Interviewer: What surface of the target does this antibody Fv cover?

Designer: A patch of strands and loops on a DUF2188 domain-containing protein from Rhodanobacteraceae, mixing hydrophobic and charged side chains. The structures are computer models, and every binding outcome is predicted from them, not measured.

Interviewer: The target sequence is: MLAQYVYPSKIGLFRIIRHGRQWRVLCEGQEVGRHDTAEAALIATRIACPQARLPGELDQWRYVPELALAHSRVSAEGTHWQLAG

The starting antibody, numbered sequentially along each chain, is: VH: EVQLVESGGGLVQPGGSLRLSCAASGFTLEYSFINWVRQAPGKGLEWVGEIYILGSNSTTHYAESVKGRFTISRDDSKNSLYLQMNSLKTEDTAVYYCARDPARLAFLDPNYSDDSPWGQGTTVTVSS VL: DIVMTQTPLSLSVTPGQPASISCKSSQSLSSPLAKRALNWVLQKPGQSPQRLIYEVSKRDSGVPDRFSGSGSGTDFTLKISRVEAEDVGVYYCMQSIQDDTFGQGTKLEIK

Predicted complex (target, then binder):
Amino acid sequence: MLAQYVYPSKIGLFRIIRHGRQWRVLCEGQEVGRHDTAEAALIATRIACPQARLPGELDQWRYVPELALAHSRVSAEGTHWQLAG
Amino acid sequence: EVQLVESGGGLVQPGGSLRLSCAASGFTLEYSFINWVRQAPGKGLEWVGEIYILGSNSTTHYAESVKGRFTISRDDSKNSLYLQMNSLKTEDTAVYYCARDPARLAFLDPNYSDDSPWGQGTTVTVSS
Amino acid sequence: DIVMTQTPLSLSVTPGQPASISCKSSQSLSSPLAKRALNWVLQKPGQSPQRLIYEVSKRDSGVPDRFSGSGSGTDFTLKISRVEAEDVGVYYCMQSIQDDTFGQGTKLEIK
Repeated sequence: MLAQYVYPSKIGLFRIIRHGRQWRVLCEGQEVGRHDTAEAALIATRIACPQARLPGELDQWRYVPELALAHSRVSAEGTHWQLAG
Repeated sequence: EVQLVESGGGLVQPGGSLRLSCAASGFTLEYSFINWVRQAPGKGLEWVGEIYILGSNSTTHYAESVKGRFTISRDDSKNSLYLQMNSLKTEDTAVYYCARDPARLAFLDPNYSDDSPWGQGTTVTVSS
Repeated sequence: DIVMTQTPLSLSVTPGQPASISCKSSQSLSSPLAKRALNWVLQKPGQSPQRLIYEVSKRDSGVPDRFSGSGSGTDFTLKISRVEAEDVGVYYCMQSIQDDTFGQGTKLEIK
């Protein structure tokens, strides 16, 4: 799983996903845009999708790091999610 | 198992106050919209309000018919929500449900439940 | 507020026959994302409501495949391909884009 920011809005799950040198924005699997930085992606997506009421700062999104399948380093206190095998 | 349980209903006079509870078990309230929905005797469902829980923050919205009189609050230590109802009217007589609208994150986190339970309801009667 | 209007308000069906319930919204729910906020809720006699369909057409866990949802824009439909006795109850459509609103409900009875 690629590193991403996740925000579950009322109209759908938004994900800002690292993709090469860019960041893809998906809402429920539908690509909404691509931007050079995650911050630019957030700004553009807030303008494009006002109904989602997206927060203005990425630190209000949940960050999910790229996970190694062999083991998990995320503790119960962490904000990171782990995919089951 | 994922459950919501409402409590605190009863008989009150018009102008009175009552606090309902919605206790969650089998999941945490984080990253969920929790709705209060009511049903007057013999009538359909009417949305009362919502709370969306985002870590330490939350946002609330209310139906116009209850705005200014009803307040939703959270108690993370009890994994519970409250509906504070003030200035009650006879029109507020209903069964009150809490219901979960999950963010559907189980595909990312197997410990997150995508279940959308409704509680069994608690009855509020406003009568002189 | 977005008003949700259901038709019919009452429906009497012979077991094994299909049923169809219409739900219209006062504002378009068609944006790239908006149709994801249309749900169907069933309240069986003497029970709490339960979600049946979310995101216009997705069945909740344990919901039989004879239930299907469809639609876009302002027009949405719930279909039951073969009604069974356990399907009796009141069906509500609900939008969740802006401050949740329910339709009036459609009471389904067995003929």

That is our baseline. Heavy-chain Asn111, in CDR-H3, has no stable target contact. How would Asn111Tyr fare?

Designer: It is predicted to be on par with the baseline. The variant's placement is too uncertain to interpret.

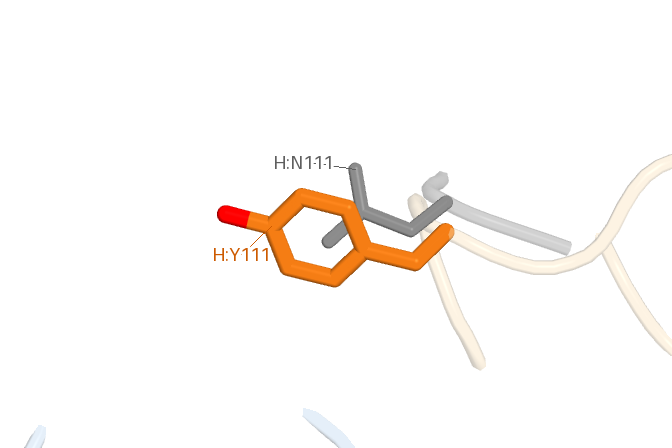
Heavy-chain Asn111Tyr is overlaid on the baseline pose, with the old side chain gray and the new orange; target residues, blue in close-ups, are too distant to appear. Throughout, dashed lines are the polar contacts of just the one model drawn; the discussion ignores those that don't recur across predictions.

Interviewer: Light-chain Ser96, in CDR-L3, grazes target Lys10. After Ser96His, is binding more or less avid?

Designer: Apparently neither, as modelled. Histidine also just brushes the lysine, so its ring seems to add little.

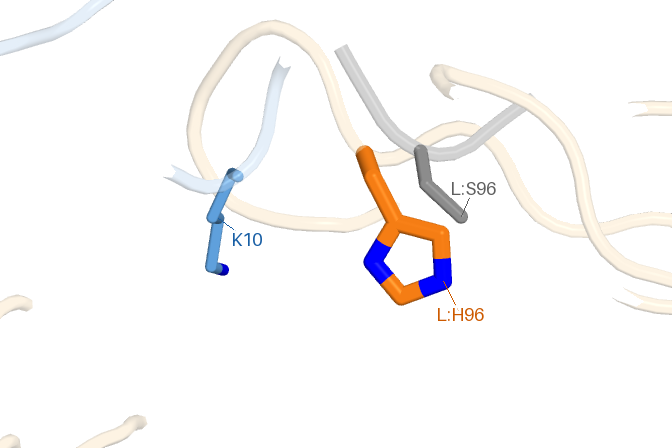
Light-chain Ser96His is shown with target Lys10.

Interviewer: Heavy-chain Pro110, in CDR-H3, makes no lasting contact. Which way would Pro110Tyr move binding?

Designer: Probably nowhere; the prediction stays flat. No reliable pose emerges to explain why.

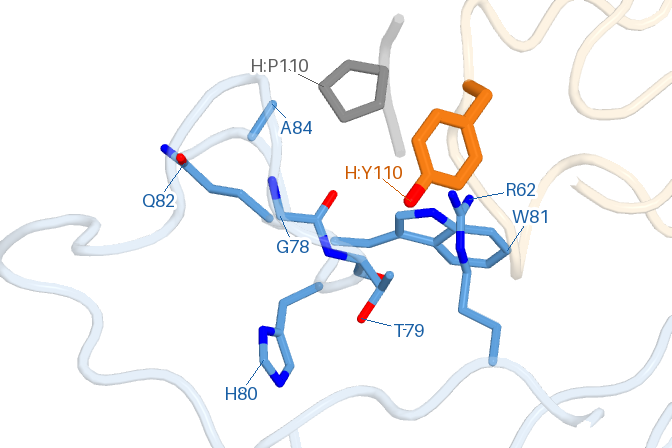
Heavy-chain Pro110Tyr is overlaid on the baseline pose, near target Arg62, Thr79, His80 and Trp81.

Interviewer: Light-chain Leu33, in CDR-L1, nestles against target Ile11, Phe14, Cys27 and Cys49. How would Leu33Ile compare?

Designer: Predicted binding matches the baseline. Isoleucine keeps those partners and adds target Gln30, while light-chain Arg36 meets target Ile11. This hydrophobic patch seems to accept either branching pattern.

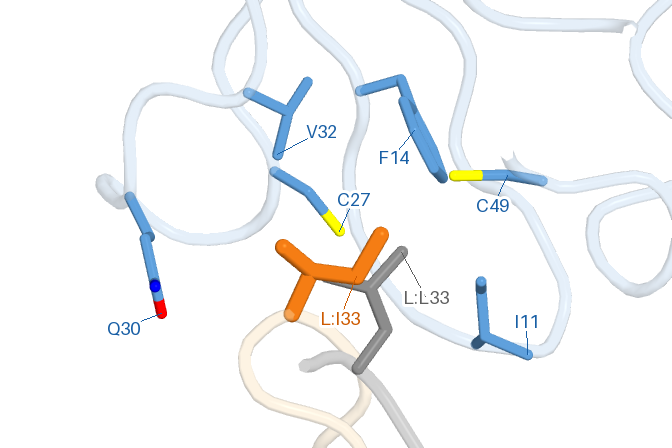
Light-chain Leu33Ile is shown with target Ile11, Phe14, Cys27, Gln30 and Cys49.

Interviewer: Heavy-chain Leu108, in CDR-H3, touches target Met1, Val6 and Trp81. Does Leu108Val bind more or less avidly?

Designer: Modelled binding looks unchanged. The shorter valine retains only Trp81. Elsewhere, heavy-chain Tyr31 hydrogen-bonds to target Arg62 and heavy-chain Leu54 reaches target Pro8, perhaps compensating.

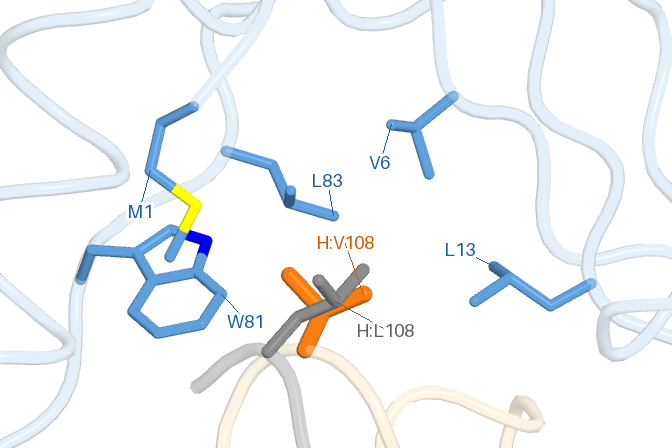
Heavy-chain Leu108Val is shown with target Met1, Val6 and Trp81.

Interviewer: Back at light-chain Leu33 and its hydrophobic patch, where would Leu33Phe take binding?

Designer: It is expected to stay level. The ring keeps leucine's partners and adds target Val32. As with isoleucine, extra contact apparently brings no advantage.

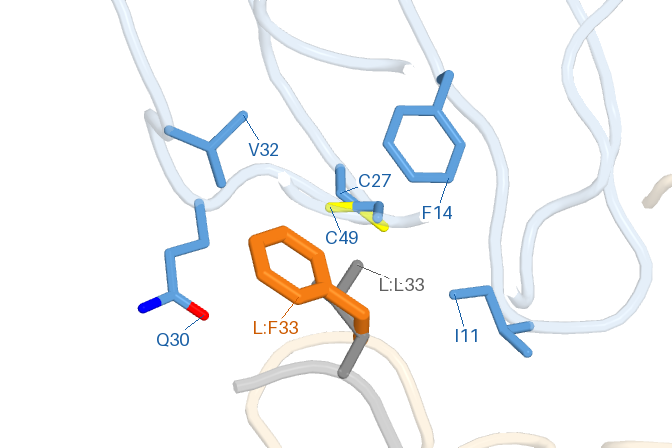
Light-chain Leu33Phe is shown with target Ile11, Phe14, Cys27, Val32 and Cys49.

Interviewer: Heavy-chain Arg104, in CDR-H3, forms a salt bridge with target Glu28. How would Arg104Tyr fare?

Designer: Likely on par, by prediction. Tyrosine finds no steady partner, but light-chain Glu55 also ceases to sit near target Glu28. Relief of that repulsion may offset the lost bridge.

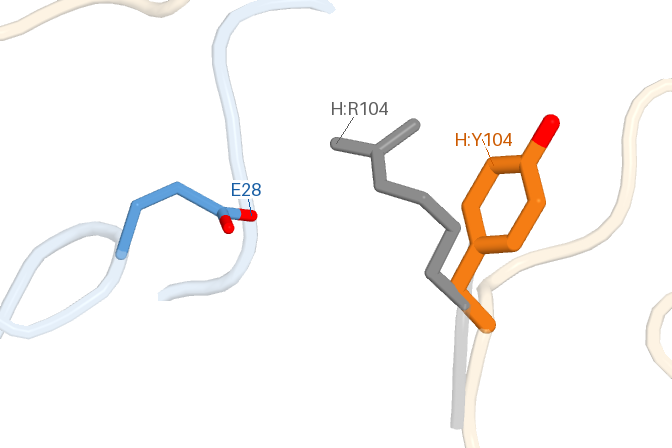
Heavy-chain Arg104Tyr is shown with target Glu28.

Interviewer: Heavy-chain Tyr31, in CDR-H1, rests against target Arg62. Does Tyr31Ala tighten or loosen binding?

Designer: Neither, the models suggest. Alanine hardly reaches Arg62, but heavy-chain Leu54 trades target Tyr7 for that arginine, possibly filling in. Heavy-chain Phe33 loses target Ser9 without evident cost.

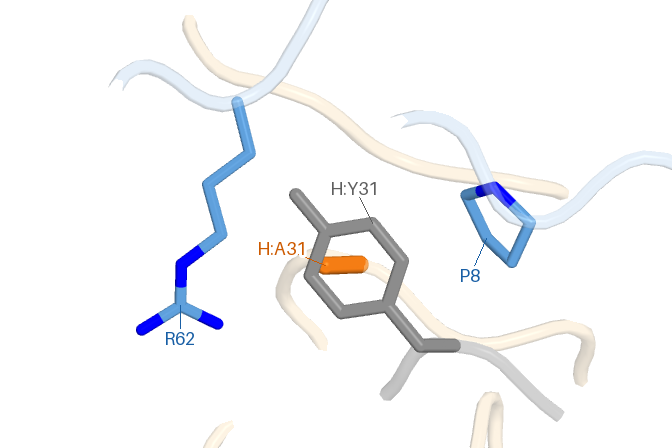
Heavy-chain Tyr31Ala is shown with target Pro8 and Arg62.

Interviewer: Suppose heavy-chain Leu108Tyr replaces the leucine lying against target Met1, Val6 and Trp81. Which way does binding go?

Designer: Computed binding stays flat. The pose shifts, with tyrosine against target Leu13 and Trp81, and heavy-chain Ala103 leaves target Pro8. Leucine, valine and tyrosine all reach Trp81, which may be enough here.

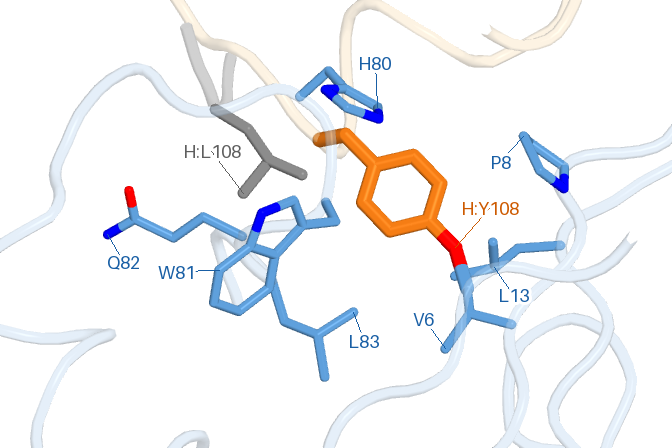
Heavy-chain Leu108Tyr is shown with target Val6, Leu13 and Trp81, the old binder overlaid on the new pose.

Interviewer: Light-chain Ser31, in CDR-L1, skims target Gln51. How would Ser31Thr compare with the baseline?

Designer: About equal in predicted binding. Threonine holds no stable contact, suggesting a peripheral position. Heavy-chain Tyr31 gains a hydrogen bond to target Arg62, without apparent benefit. The starting design remains the baseline.

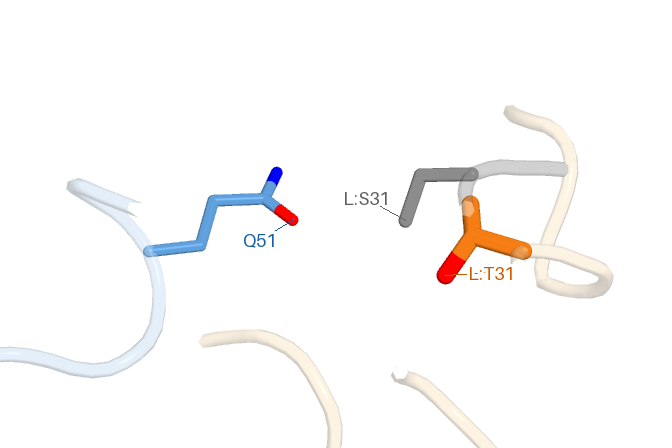
Light-chain Ser31Thr is shown with target Gln51.

Interviewer: Heavy-chain Asp101, in CDR-H3, has no consistent target partner. After Asp101Glu, is binding more or less avid?

Designer: Far more avid, the prediction says, and this variant becomes the baseline. Glutamate lies against target Lys10 and forms a salt bridge with it; the extra methylene probably supplies reach that aspartate lacks.

The pose also shifts. Heavy-chain Arg104 gains a backbone-to-backbone hydrogen bond with target Ser9 and contact with target Ile11, while heavy-chain Tyr31 hydrogen-bonds to target Arg62. Light-chain Glu55 no longer sits near target Glu28, and light-chain Leu33 loses target Cys49. The gain may reflect this resettling as well as the new bridge.

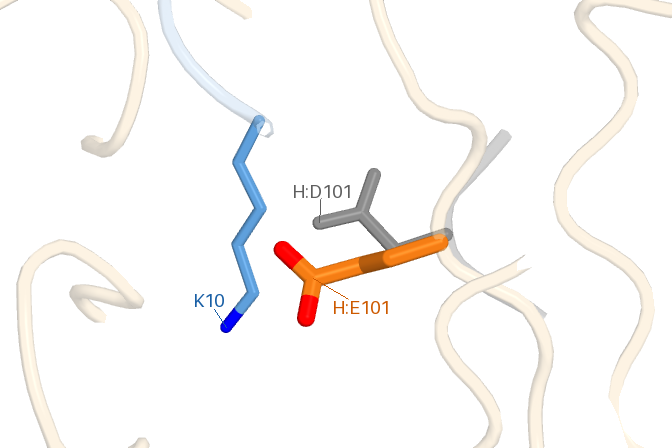
Heavy-chain Asp101Glu is shown with target Lys10, the old binder overlaid on the new pose.

Interviewer: Light-chain Ile97, in CDR-L3, now touches target Gln51. Which way would Ile97Leu move binding?

Designer: Upward, by prediction, so it joins heavy-chain Asp101Glu in the baseline. Leucine keeps Gln51 and also reaches target Ile11, while heavy-chain Asn57 gains a hydrogen bond to the backbone of target Asp59. Branching farther from the backbone may fit better against the hydrophobic Ile11.

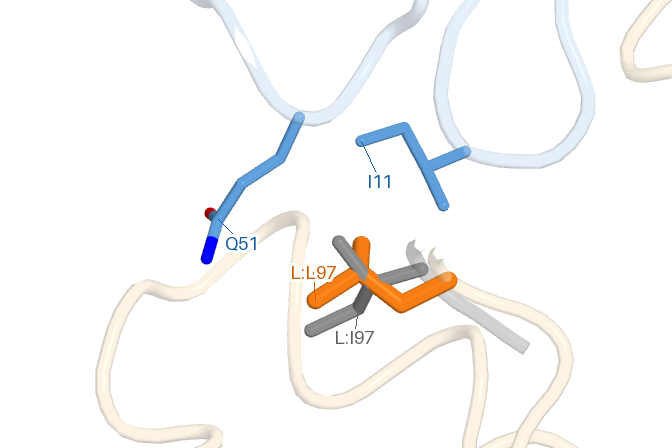
Light-chain Ile97Leu is shown with target Ile11 and Gln51.

Interviewer: With that leucine against target Ile11 and Gln51, how would light-chain Leu97Trp fare?

Designer: Predicted binding is worse, so leucine stays. Tryptophan touches both residues, but hydrogen bonds to the target backbone disappear, from heavy-chain Asn57 to Asp59 and from light-chain Arg36 to Ile11. Heavy-chain Leu54 also loses target Trp61. The bulky ring probably disturbs the wider fit.

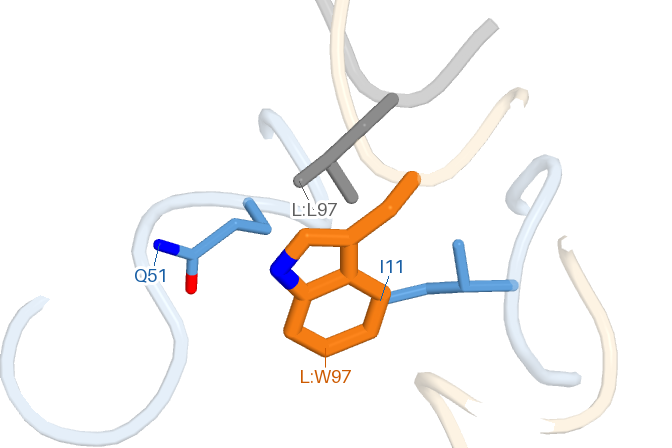
Light-chain Leu97Trp is shown with target Ile11 and Gln51.

Interviewer: Heavy-chain Pro110 still lacks a steady partner. Does Pro110Gly bind more or less avidly?

Designer: Less avidly, as modelled, so proline stays. Glycine has no stable contact either, and heavy-chain Arg104 loses its packing against target Lys10. Since tyrosine is tolerated here in the starting design, glycine's flexibility may be the problem, though the contacts cannot establish that.

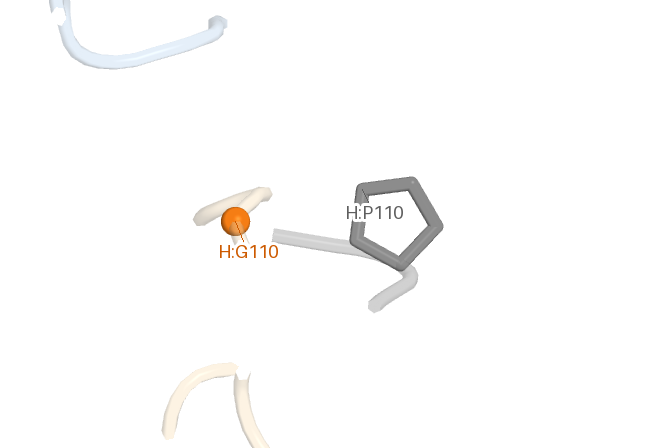
Heavy-chain Pro110Gly is shown with the old binder overlaid on the new pose and no target residue near enough to draw.

Interviewer: Heavy-chain Tyr31 now touches target Pro8 and hydrogen-bonds to target Arg62. Where would Tyr31Trp take binding?

Designer: Downward, the models suggest, and the baseline stands. Tryptophan contacts target Pro8 and Trp81 but drops the Arg62 bond. Light-chain Leu33 gains target Phe14 and Cys49. However, heavy-chain Leu54 leaves target Trp61, and heavy-chain Asn57 and light-chain Arg36 lose their bonds to the target backbone. Those losses may outweigh the added packing.

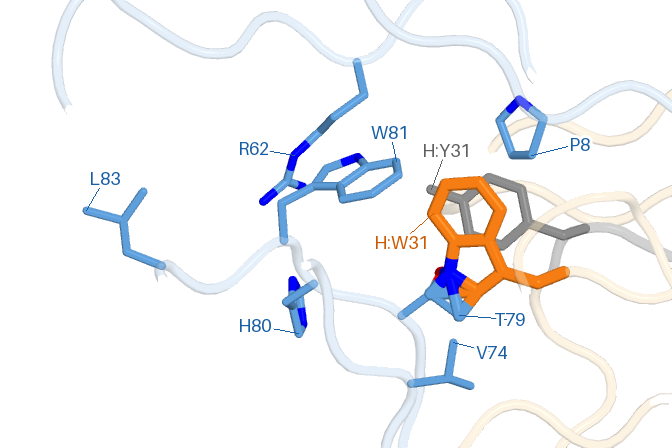
Heavy-chain Tyr31Trp is shown with target Pro8, Arg62 and Trp81.

Interviewer: How would heavy-chain Tyr31Pro fare, replacing the same tyrosine beside target Pro8 and Arg62?

Designer: It is predicted to be on par, so tyrosine stays. Proline rests on target Trp81, while heavy-chain Thr28 touches target Thr79 and heavy-chain Glu30 hydrogen-bonds with it, perhaps compensating. The links to target Arg62 and Trp61 vanish here too, so their loss alone hardly explains tryptophan's result. Unlike tryptophan, proline preserves the bonds made by heavy-chain Asn57 and light-chain Arg36.

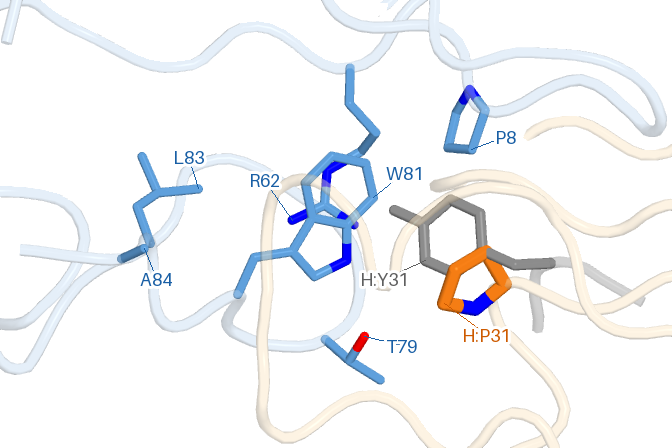
Heavy-chain Tyr31Pro is shown with target Pro8, Arg62, Thr79 and Trp81.

Interviewer: Heavy-chain Arg104 now lies along target Lys10, Ile11 and Gly12, with a backbone bond to Ser9 and a salt bridge to Glu28. On this baseline, does Arg104Tyr bind more or less avidly?

Designer: Far less avidly, by prediction, so arginine stays. Tyrosine keeps the backbone bond and packing but cannot form the salt bridge. The pose shifts, and heavy-chain Leu54, Asn57 and Phe107 lose target Trp61, Asp59 and Glu28, respectively. The same mutation looks neutral in the starting design, where it also relieves a repulsion. Here that repulsion is already gone, and arginine's charge may anchor the newer pose.

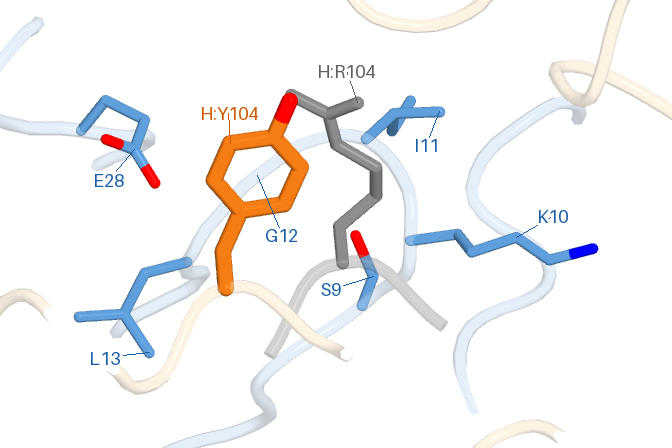
Heavy-chain Arg104Tyr is shown with target Ser9, Lys10, Ile11, Gly12 and Glu28.

Interviewer: Which design comes out best overall?

Designer: The one carrying heavy-chain Asp101Glu and light-chain Ile97Leu. It is predicted to bind far better than the start, with moderate confidence in its modelled interface.

Its sequence is: VH: EVQLVESGGGLVQPGGSLRLSCAASGFTLEYSFINWVRQAPGKGLEWVGEIYILGSNSTTHYAESVKGRFTISRDDSKNSLYLQMNSLKTEDTAVYYCAREPARLAFLDPNYSDDSPWGQGTTVTVSS VL: DIVMTQTPLSLSVTPGQPASISCKSSQSLSSPLAKRALNWVLQKPGQSPQRLIYEVSKRDSGVPDRFSGSGSGTDFTLKISRVEAEDVGVYYCMQSLQDDTFGQGTKLEIK

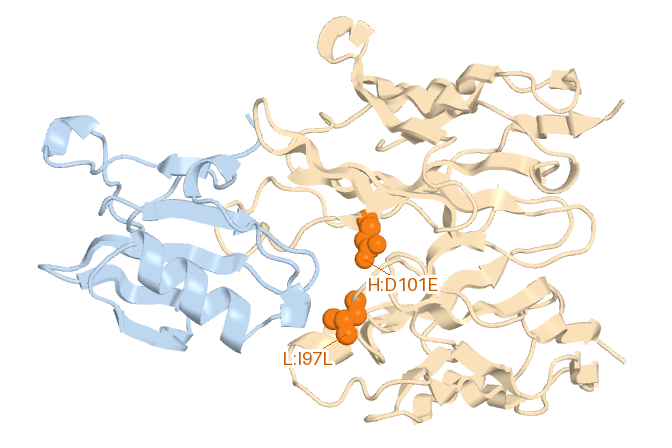
The final complex shows the target in pale blue and the binder in pale orange, with heavy-chain Asp101Glu and light-chain Ile97Leu as orange spheres.

Interviewer: What does this target want from a binder?

Designer: The predictions favor a close fit around the target loop from Ser9 to Gly12. They place acidic side chains around target Lys10: heavy-chain Glu50, light-chain Asp100 and, at heavy-chain position 101, a glutamate long enough to reach. In that pose they favor arginine at heavy-chain 104, following the loop and pairing with target Glu28, and a medium-sized hydrophobic leucine at light-chain 97, against target Ile11.

Light-chain 33 and heavy-chain 108 accept several hydrophobic shapes without predicted gain, at least in the starting design. In the final design, the predictions argue against tyrosine at heavy-chain 104, glycine at heavy-chain 110, and tryptophan at light-chain 97 or heavy-chain 31, where added bulk appears to cost hydrogen bonds to the target backbone.